A nanobody against a DUF6894 family protein

The target is a DUF6894 family protein from Phyllobacteriaceae: MPRYFFHIDNGSQAPDPEGTEMSGVDEARAEAISLAGAVLRELDGAFWHQGSPWTMHVTDERNRLLFSLHFGAEVPTGEVTYRPRGGKDD

The starting nanobody, numbered sequentially along its chain, is: QVQLQQSGGGLVQAGGSLRLSCAASGRGFRRRDFGWFRQAPGKEREFVGGIISSDGSTTYADSVRGRFTISRDDAKATVYLQMNSLKPEDTAVYYCATLADPRYIGHENFYVIWGQGTQVTVSS

The predicted pose of the binder on its target:
Amino acid sequence: MPRYFFHIDNGSQAPDPEGTEMSGVDEARAEAISLAGAVLRELDGAFWHQGSPWTMHVTDERNRLLFSLHFGAEVPTGEVTYRPRGGKDD
Amino acid sequence: QVQLQQSGGGLVQAGGSLRLSCAASGRGFRRRDFGWFRQAPGKEREFVGGIISSDGSTTYADSVRGRFTISRDDAKATVYLQMNSLKPEDTAVYYCATLADPRYIGHENFYVIWGQGTQVTVSS
């Protein structure tokens, strides 16, 4: 079975040296989402103190980059009012 | 908002015992999974063992199996590493950490919140 590596970078690199065997890239994409959710949930409020966007890079056994996930937050620098979508005439 | 405060450790003669503590602050201790790692000078950090909250099961690296025991005390929100029959090669900085997914108990990169580390030195 192919092996996929889930490398995390949130300002400090946490490479995946072992990897995980999976049936193919579709399973690796699903697993990447599941792992990202688990890591972010565990990180909780500490996310706001890491100073960098959270990123996962997924590679194959030859270290080819297959895809990346990114999670970040933006805080307005001034006063910004959130306005839900409004109607629009044609 | 989870923080892990480690204590215990120190200098002990070969054959001796030590108990390391890892006290968690913040919410959700009972649902969290934990692992212990160690790093000897000039070596990469290695998995020592872990404990899963769902069934209390433990997993150990071969080098410590039968000598080290991981336990938890939910009332004190603390995880313990009991180290018996210590050998000079057990000398290292020991770290506790929280695990994001119990399927990856031996995979360091899926440990999220880390304690500050505790030095253990075993003299011959």

All structures and changes in binding described here come from prediction, not measurement.

What happens if the nanobody takes the replacement R32V in CDR1, where Arg32 forms a salt bridge with the target's Glu42? The candidate is predicted to weaken binding, so the starting design remains the parent. No reliable docked structure emerges, but valine cannot pair with a carboxylate, and the missing charge is a likely cause.

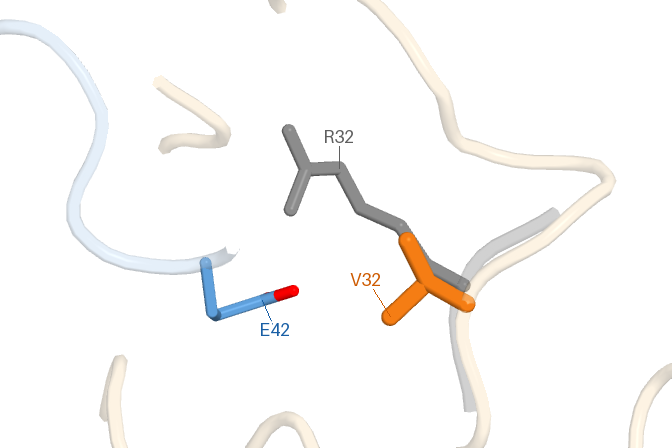
R32V beside the target's Glu42, with the old side chain gray, the new one orange and target residues blue. In every panel, a dashed line is a polar contact in that particular model; a bond that most other predictions lack is treated as absent in the text.

How about Y104W with N109L, both in CDR3? Tyr104 hydrogen-bonds to the target's Glu31 and rests on Leu35, while Asn109 bonds to the backbone of Phe6 and lies against Ala14, Pro15 and Asp16. Together they are predicted to weaken binding. Tryptophan only grazes Thr20, Glu31 and Leu35, and leucine meets Phe6, Ile8 and Asp16. Both positions give up hydrogen bonding, so either could be responsible.

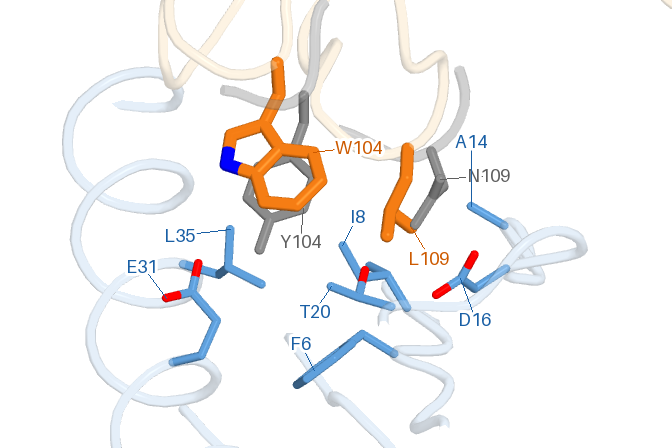
Y104W and N109L near the target's Phe6, Ile8, Asp16, Glu31 and Leu35.

Val112 in CDR3 sits against the target's Val39, Glu42 and Leu43, so what does V112R do? It is predicted to weaken binding sharply, and the complex can no longer be modelled with confidence. Despite the nearby glutamate, a long charged side chain probably suits this largely hydrophobic spot poorly.

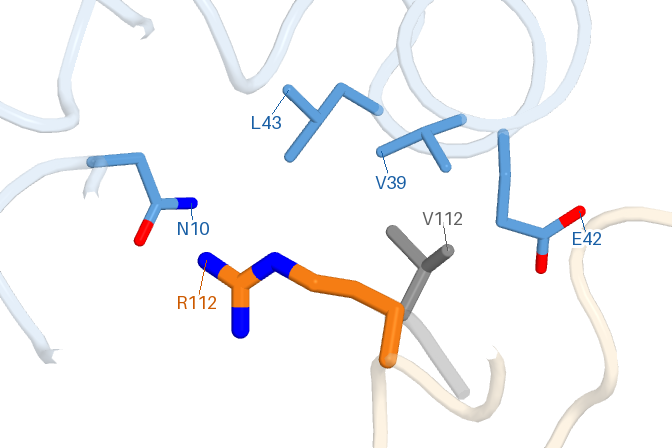
V112R with the target's Val39, Glu42 and Leu43.

Next door, Ile113 only brushes the target's Glu42, Leu43 and Ala46. What would you expect of I113M? This replacement is predicted to strengthen binding, and the candidate becomes the parent. Methionine settles against Leu43 and Ala46, perhaps because its longer, unbranched chain reaches them more easily. Elsewhere, the nanobody's Gln1 gains a hydrogen bond to the Ala46 backbone, and its Arg27 loses a salt bridge with Asp44.

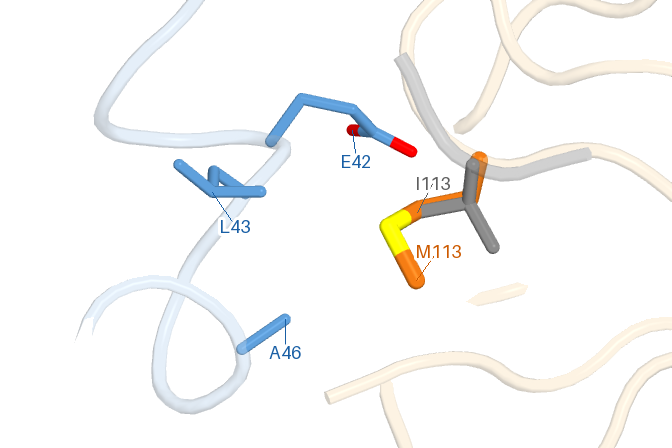
I113M with the target's Glu42, Leu43 and Ala46.

What of T98K, where the CDR3 threonine lies against the target's Glu42 and hydrogen-bonds to it? Lysine is predicted to weaken binding greatly, and no dependable placement is found. Its charge complements glutamate, but it may be too long for a site where a short side chain already reaches.

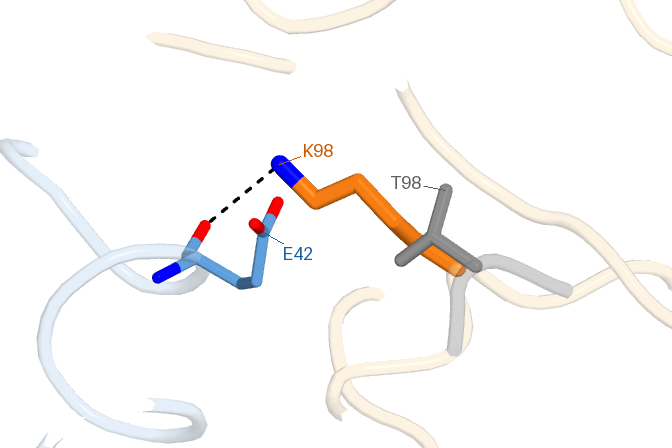
T98K beside the target's Glu42.

Suppose Y104M and V112G come together, changing the tyrosine at the target's Glu31 and Leu35 and the valine at Val39, Glu42 and Leu43. What follows? The pair is predicted to weaken binding severely, leaving the docking uncertain. Methionine lacks the hydroxyl and glycine has no side chain to pack, and either loss might account for it.

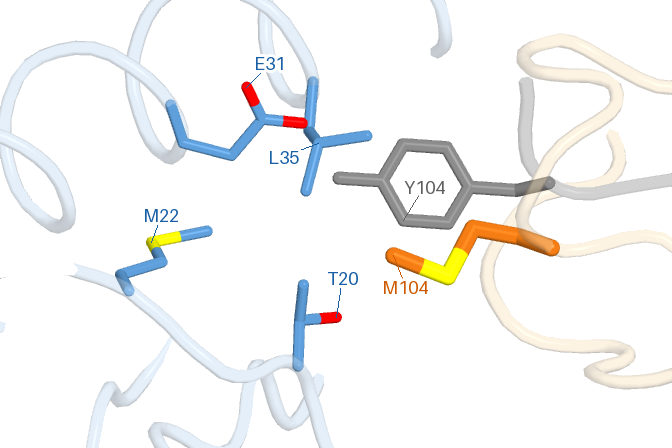
Y104M with the target's Thr20, Met22, Glu31 and Leu35.

Phe110 in CDR3 contacts the target's Phe6, Ile8 and Leu35. Which way does F110L go? It is predicted to strengthen binding and joins I113M in the parent. Leucine keeps only the contact with Leu35, so the contacts do not explain the gain. A smaller side chain might let the loop sit more comfortably, but that is conjecture.

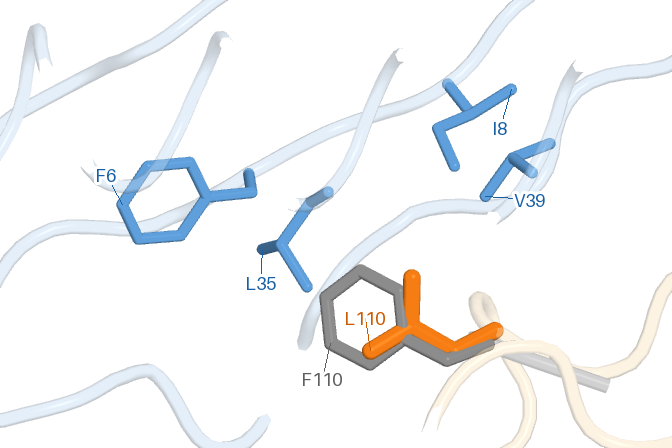
F110L among the target's Phe6, Ile8, Leu35 and Val39.

What about R31E with H107R? The nanobody's Arg31, in CDR1, has no lasting contact with the target, while its His107, in CDR3, lies against Glu18 and hydrogen-bonds to it. This candidate is predicted to strengthen binding greatly, and both replacements enter the parent. Arg107 still lies along Glu18, now forming salt bridges with it and Asp16, plus hydrogen bonds to Thr20 and the Gly19 backbone. The nanobody's Asn109 adds a bond to the Ala14 backbone, and its Gln1 meets Asp44. Arginine's reach and charge plausibly suit this acidic loop, and the new glutamate makes no steady contact, but the pair alone cannot apportion the credit.

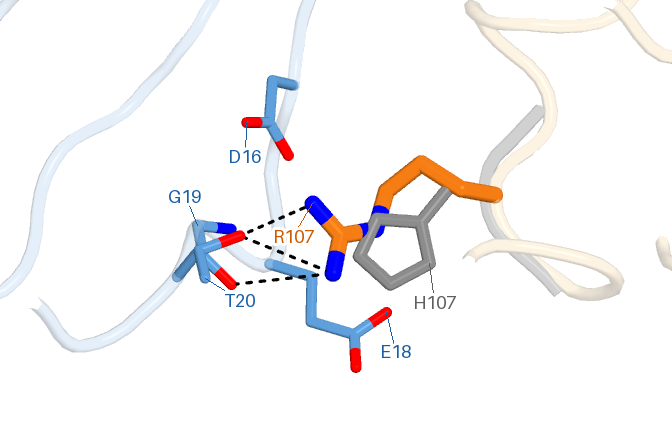
H107R with the target's Asp16, Glu18, Gly19 and Thr20.

How do R32Y and M113F fare, replacing the arginine paired with the target's Glu42 and the methionine against Leu43 and Ala46? They are predicted to weaken binding. Tyrosine touches Glu42 without a salt bridge, and phenylalanine contacts Glu42, Leu43 and Ala46. The nanobody's Ala100 gains contact with Glu42, but its Thr98 loses packing there and its Val112 leaves Val39. Lost charge, crowding by the rings, or both could be at work.

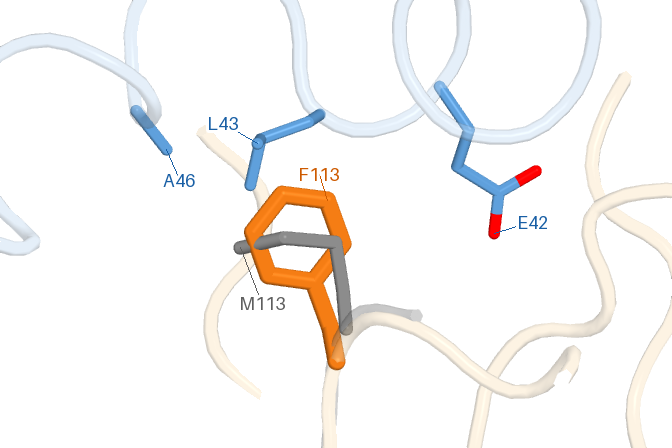
M113F with the target's Glu42, Leu43 and Ala46.

What does N109L do alone, now that Asn109 bonds to the target's backbone at Phe6 and Ala14 and lies along Ala14, Pro15 and Asp16? It is predicted to weaken binding. Leucine touches Phe6 and Asp16, while the nanobody's Gln1 and Asp101 lose contacts. Leucine is close to asparagine in size, which suggests that the amide's hydrogen bonding is what counts.

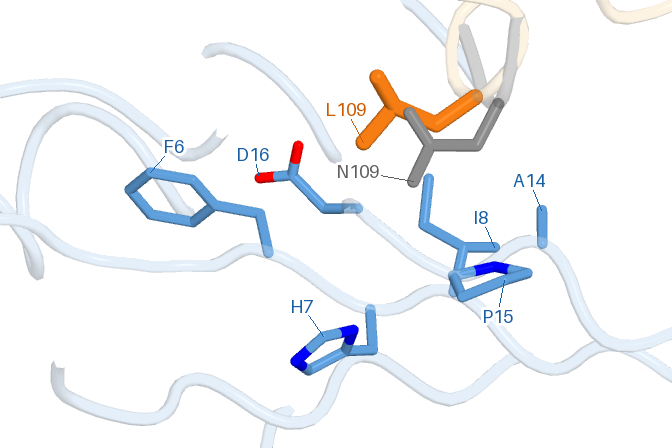
N109L near the target's Phe6, Ala14, Pro15 and Asp16.

And R107G, at the arginine that engages the target's Asp16, Glu18, Gly19 and Thr20? This replacement is predicted to weaken binding substantially. Glycine makes only a glancing contact with Pro17, and the nanobody's Asn109 loses its bond to Ala14. The arginine thus appears to anchor the loop and may also steady its neighbor.

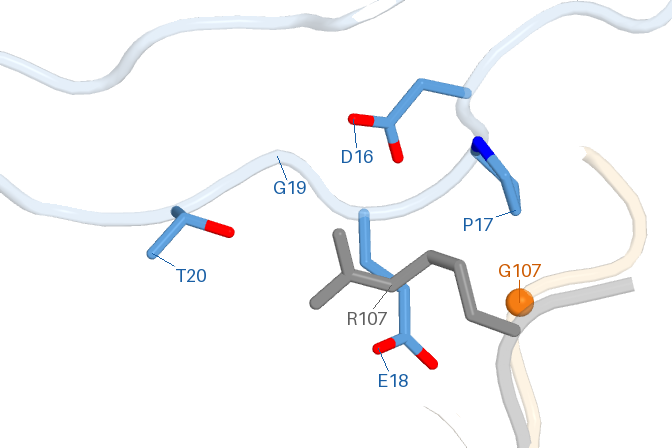
R107G with the target's loop from Asp16 to Thr20.

What if R107Y is paired with N109I, changing both the arginine on that acidic loop and the asparagine bonded to the target's Phe6 and Ala14? The two are predicted to weaken binding by a wide margin. Tyrosine keeps hydrogen bonds to Glu18 and the Gly19 backbone, but has no salt bridges or bond to Thr20. Isoleucine touches Phe6, Ala14 and Asp16 without hydrogen bonding. Both losses probably contribute.

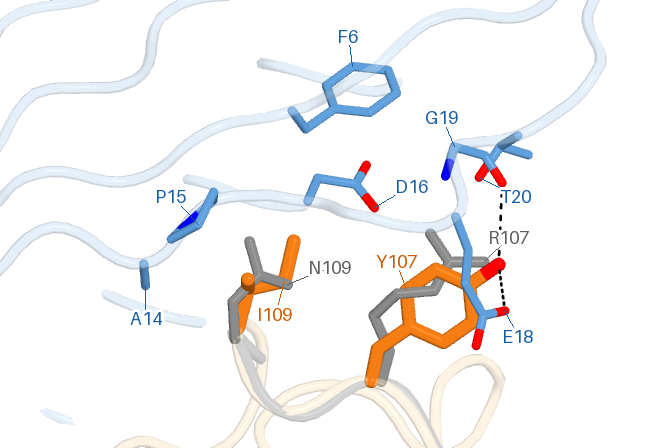
R107Y and N109I near the target's Phe6, Ala14, Asp16, Glu18 and Gly19.

Arg32 forms a salt bridge with the target's Glu42, and Arg103 in CDR3 forms one with its Glu31. What comes of R32L with R103A? They are predicted to weaken binding markedly. Leucine scarcely reaches Glu42, and alanine has no stable contact. A new backbone hydrogen bond from the nanobody's Ala100 to Glu42 seems a poor substitute for the lost charge pairs, whose separate effects remain unknown.

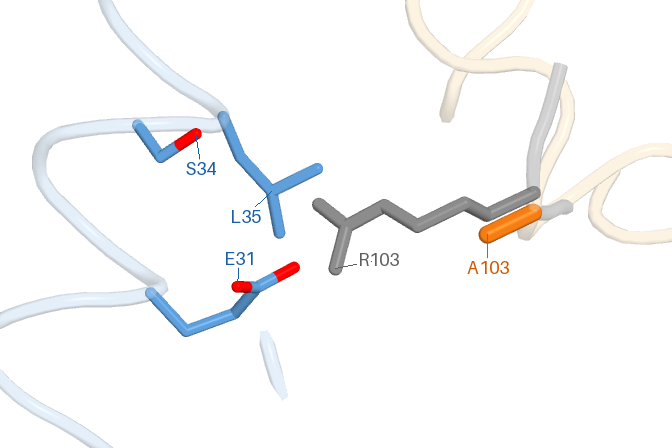
R103A with the target's Glu31, Ser34 and Leu35.

Asp101 in CDR3 touches the target's Leu35 and sits near the like charge of its Glu31. Where does D101L lead? It is predicted to weaken binding strongly. Yet leucine removes the like charge and contacts Leu35 and Ala38, while the nanobody's Arg103 gains a hydrogen bond to Ser34. These contacts leave the result unexplained, though the aspartate may help shape CDR3 itself.

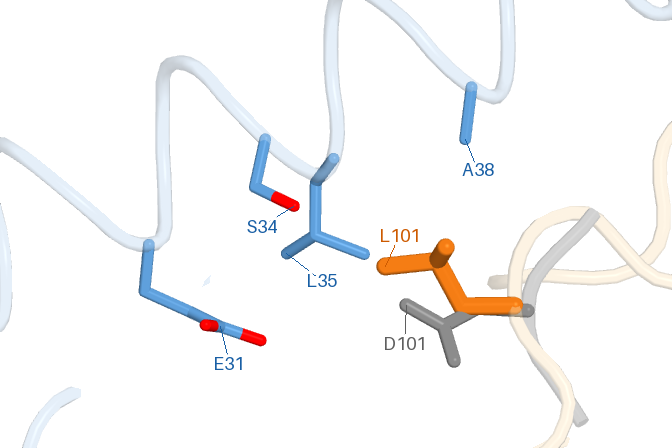
D101L with the target's Glu31, Ser34, Leu35 and Ala38.

What about R103Y with Y104L, where the arginine forms a salt bridge with the target's Glu31 and the tyrosine bonds to that glutamate and leans on Leu35? This pair is predicted to weaken binding heavily, and no trustworthy arrangement results. Removing both existing links to that glutamate at once is a plausible cause.

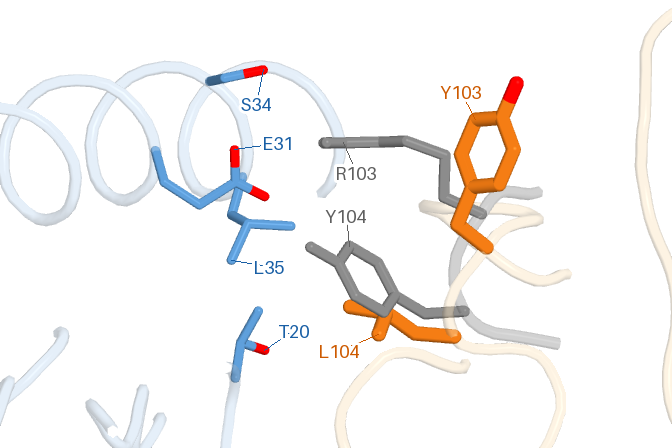
R103Y and Y104L with the target's Thr20, Glu31, Ser34 and Leu35.

What does Y104V do by itself to that tyrosine's site at the target's Glu31 and Leu35? It is predicted to weaken binding drastically. Valine makes no sustained contact, and the nanobody's Arg107 loses its hold on Glu18. Given that candidates with tryptophan, methionine or leucine here also fell behind, tyrosine's combination of ring and hydroxyl seems to matter.

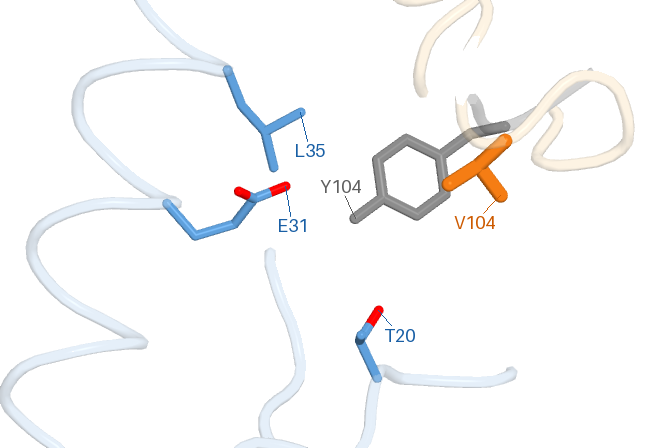
Y104V with the target's Thr20, Glu31 and Leu35.

How does R107Y behave alone, in place of the arginine that spans the target's Asp16, Glu18, Gly19 and Thr20? It is predicted to weaken binding considerably. The nanobody shifts on the target, and tyrosine lands against Ala14 and Pro15. The nanobody's Arg103 picks up Asp16 and Leu35, while its Gln1 loses Asp44 and Ala46. A neutral ring apparently cannot stand in for arginine's charged network.

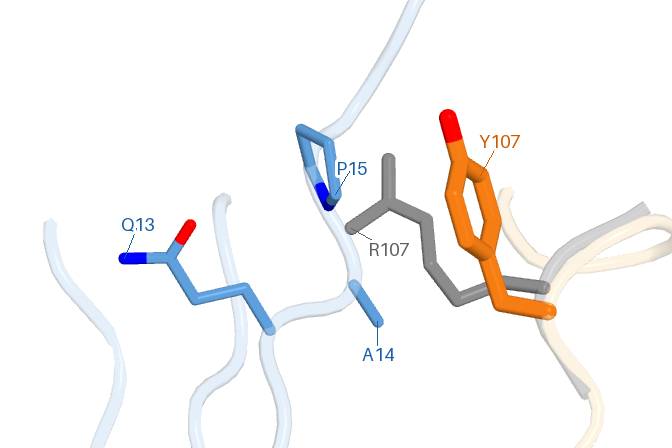
R107Y near the target's Gln13, Ala14 and Pro15, with the parent laid onto the new pose.

What if R32V accompanies R107Y, replacing the arginines at the target's Glu42 and at its Asp16 and Glu18? The combination is predicted to weaken binding sharply. Again the nanobody moves and tyrosine lies against Ala14 and Pro15, while valine hardly meets Glu42. Each replacement was unfavorable alone, and the shift resembles that with R107Y, suggesting that it comes from position 107.

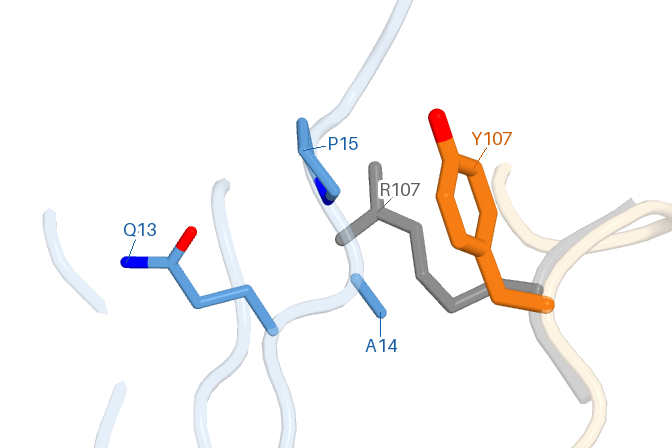
R107Y in the candidate with R32V, near the target's Gln13, Ala14 and Pro15, with the parent laid onto the new pose.

The best design carries R31E, H107R, F110L and I113M. Its interface is modelled with confidence, and it is predicted to bind far more strongly than the starting nanobody: QVQLQQSGGGLVQAGGSLRLSCAASGRGFRERDFGWFRQAPGKEREFVGGIISSDGSTTYADSVRGRFTISRDDAKATVYLQMNSLKPEDTAVYYCATLADPRYIGRENLYVMWGQGTQVTVSS

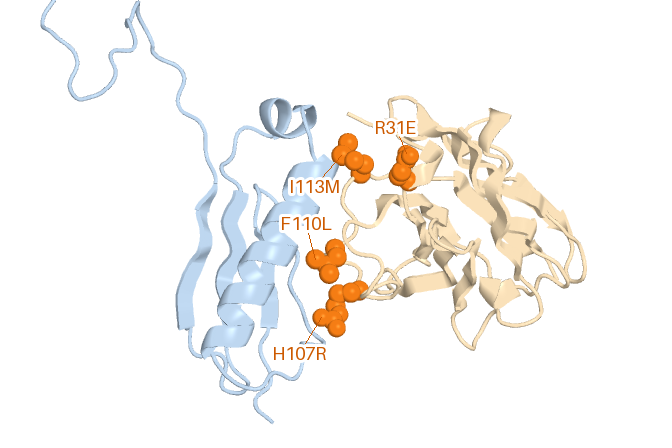
The final complex, with the target pale blue, the nanobody pale orange and side chains that differ from the start as orange spheres.

What, then, does this target want? The predictions favor well-placed positive charges facing its acidic residues: the nanobody's Arg107 at Asp16 and Glu18, Arg32 at Glu42, and probably Arg103 at Glu31, although that arginine was never replaced alone. They also favor particular hydrogen-bonding side chains, with Tyr104 at the target's Glu31, the short Thr98 at Glu42, and Asn109 at the backbone of Phe6 and Ala14.

Against the target's helix, the predictions favor modest hydrophobic side chains on the nanobody: Leu110 at Leu35, Val112 at Val39 and Leu43, and Met113 at Leu43 and Ala46. They argue against trading the polar anchors for hydrophobic residues, against long positive side chains at positions 98 and 112, and against leucine for Asp101, even though that aspartate sits near a like charge.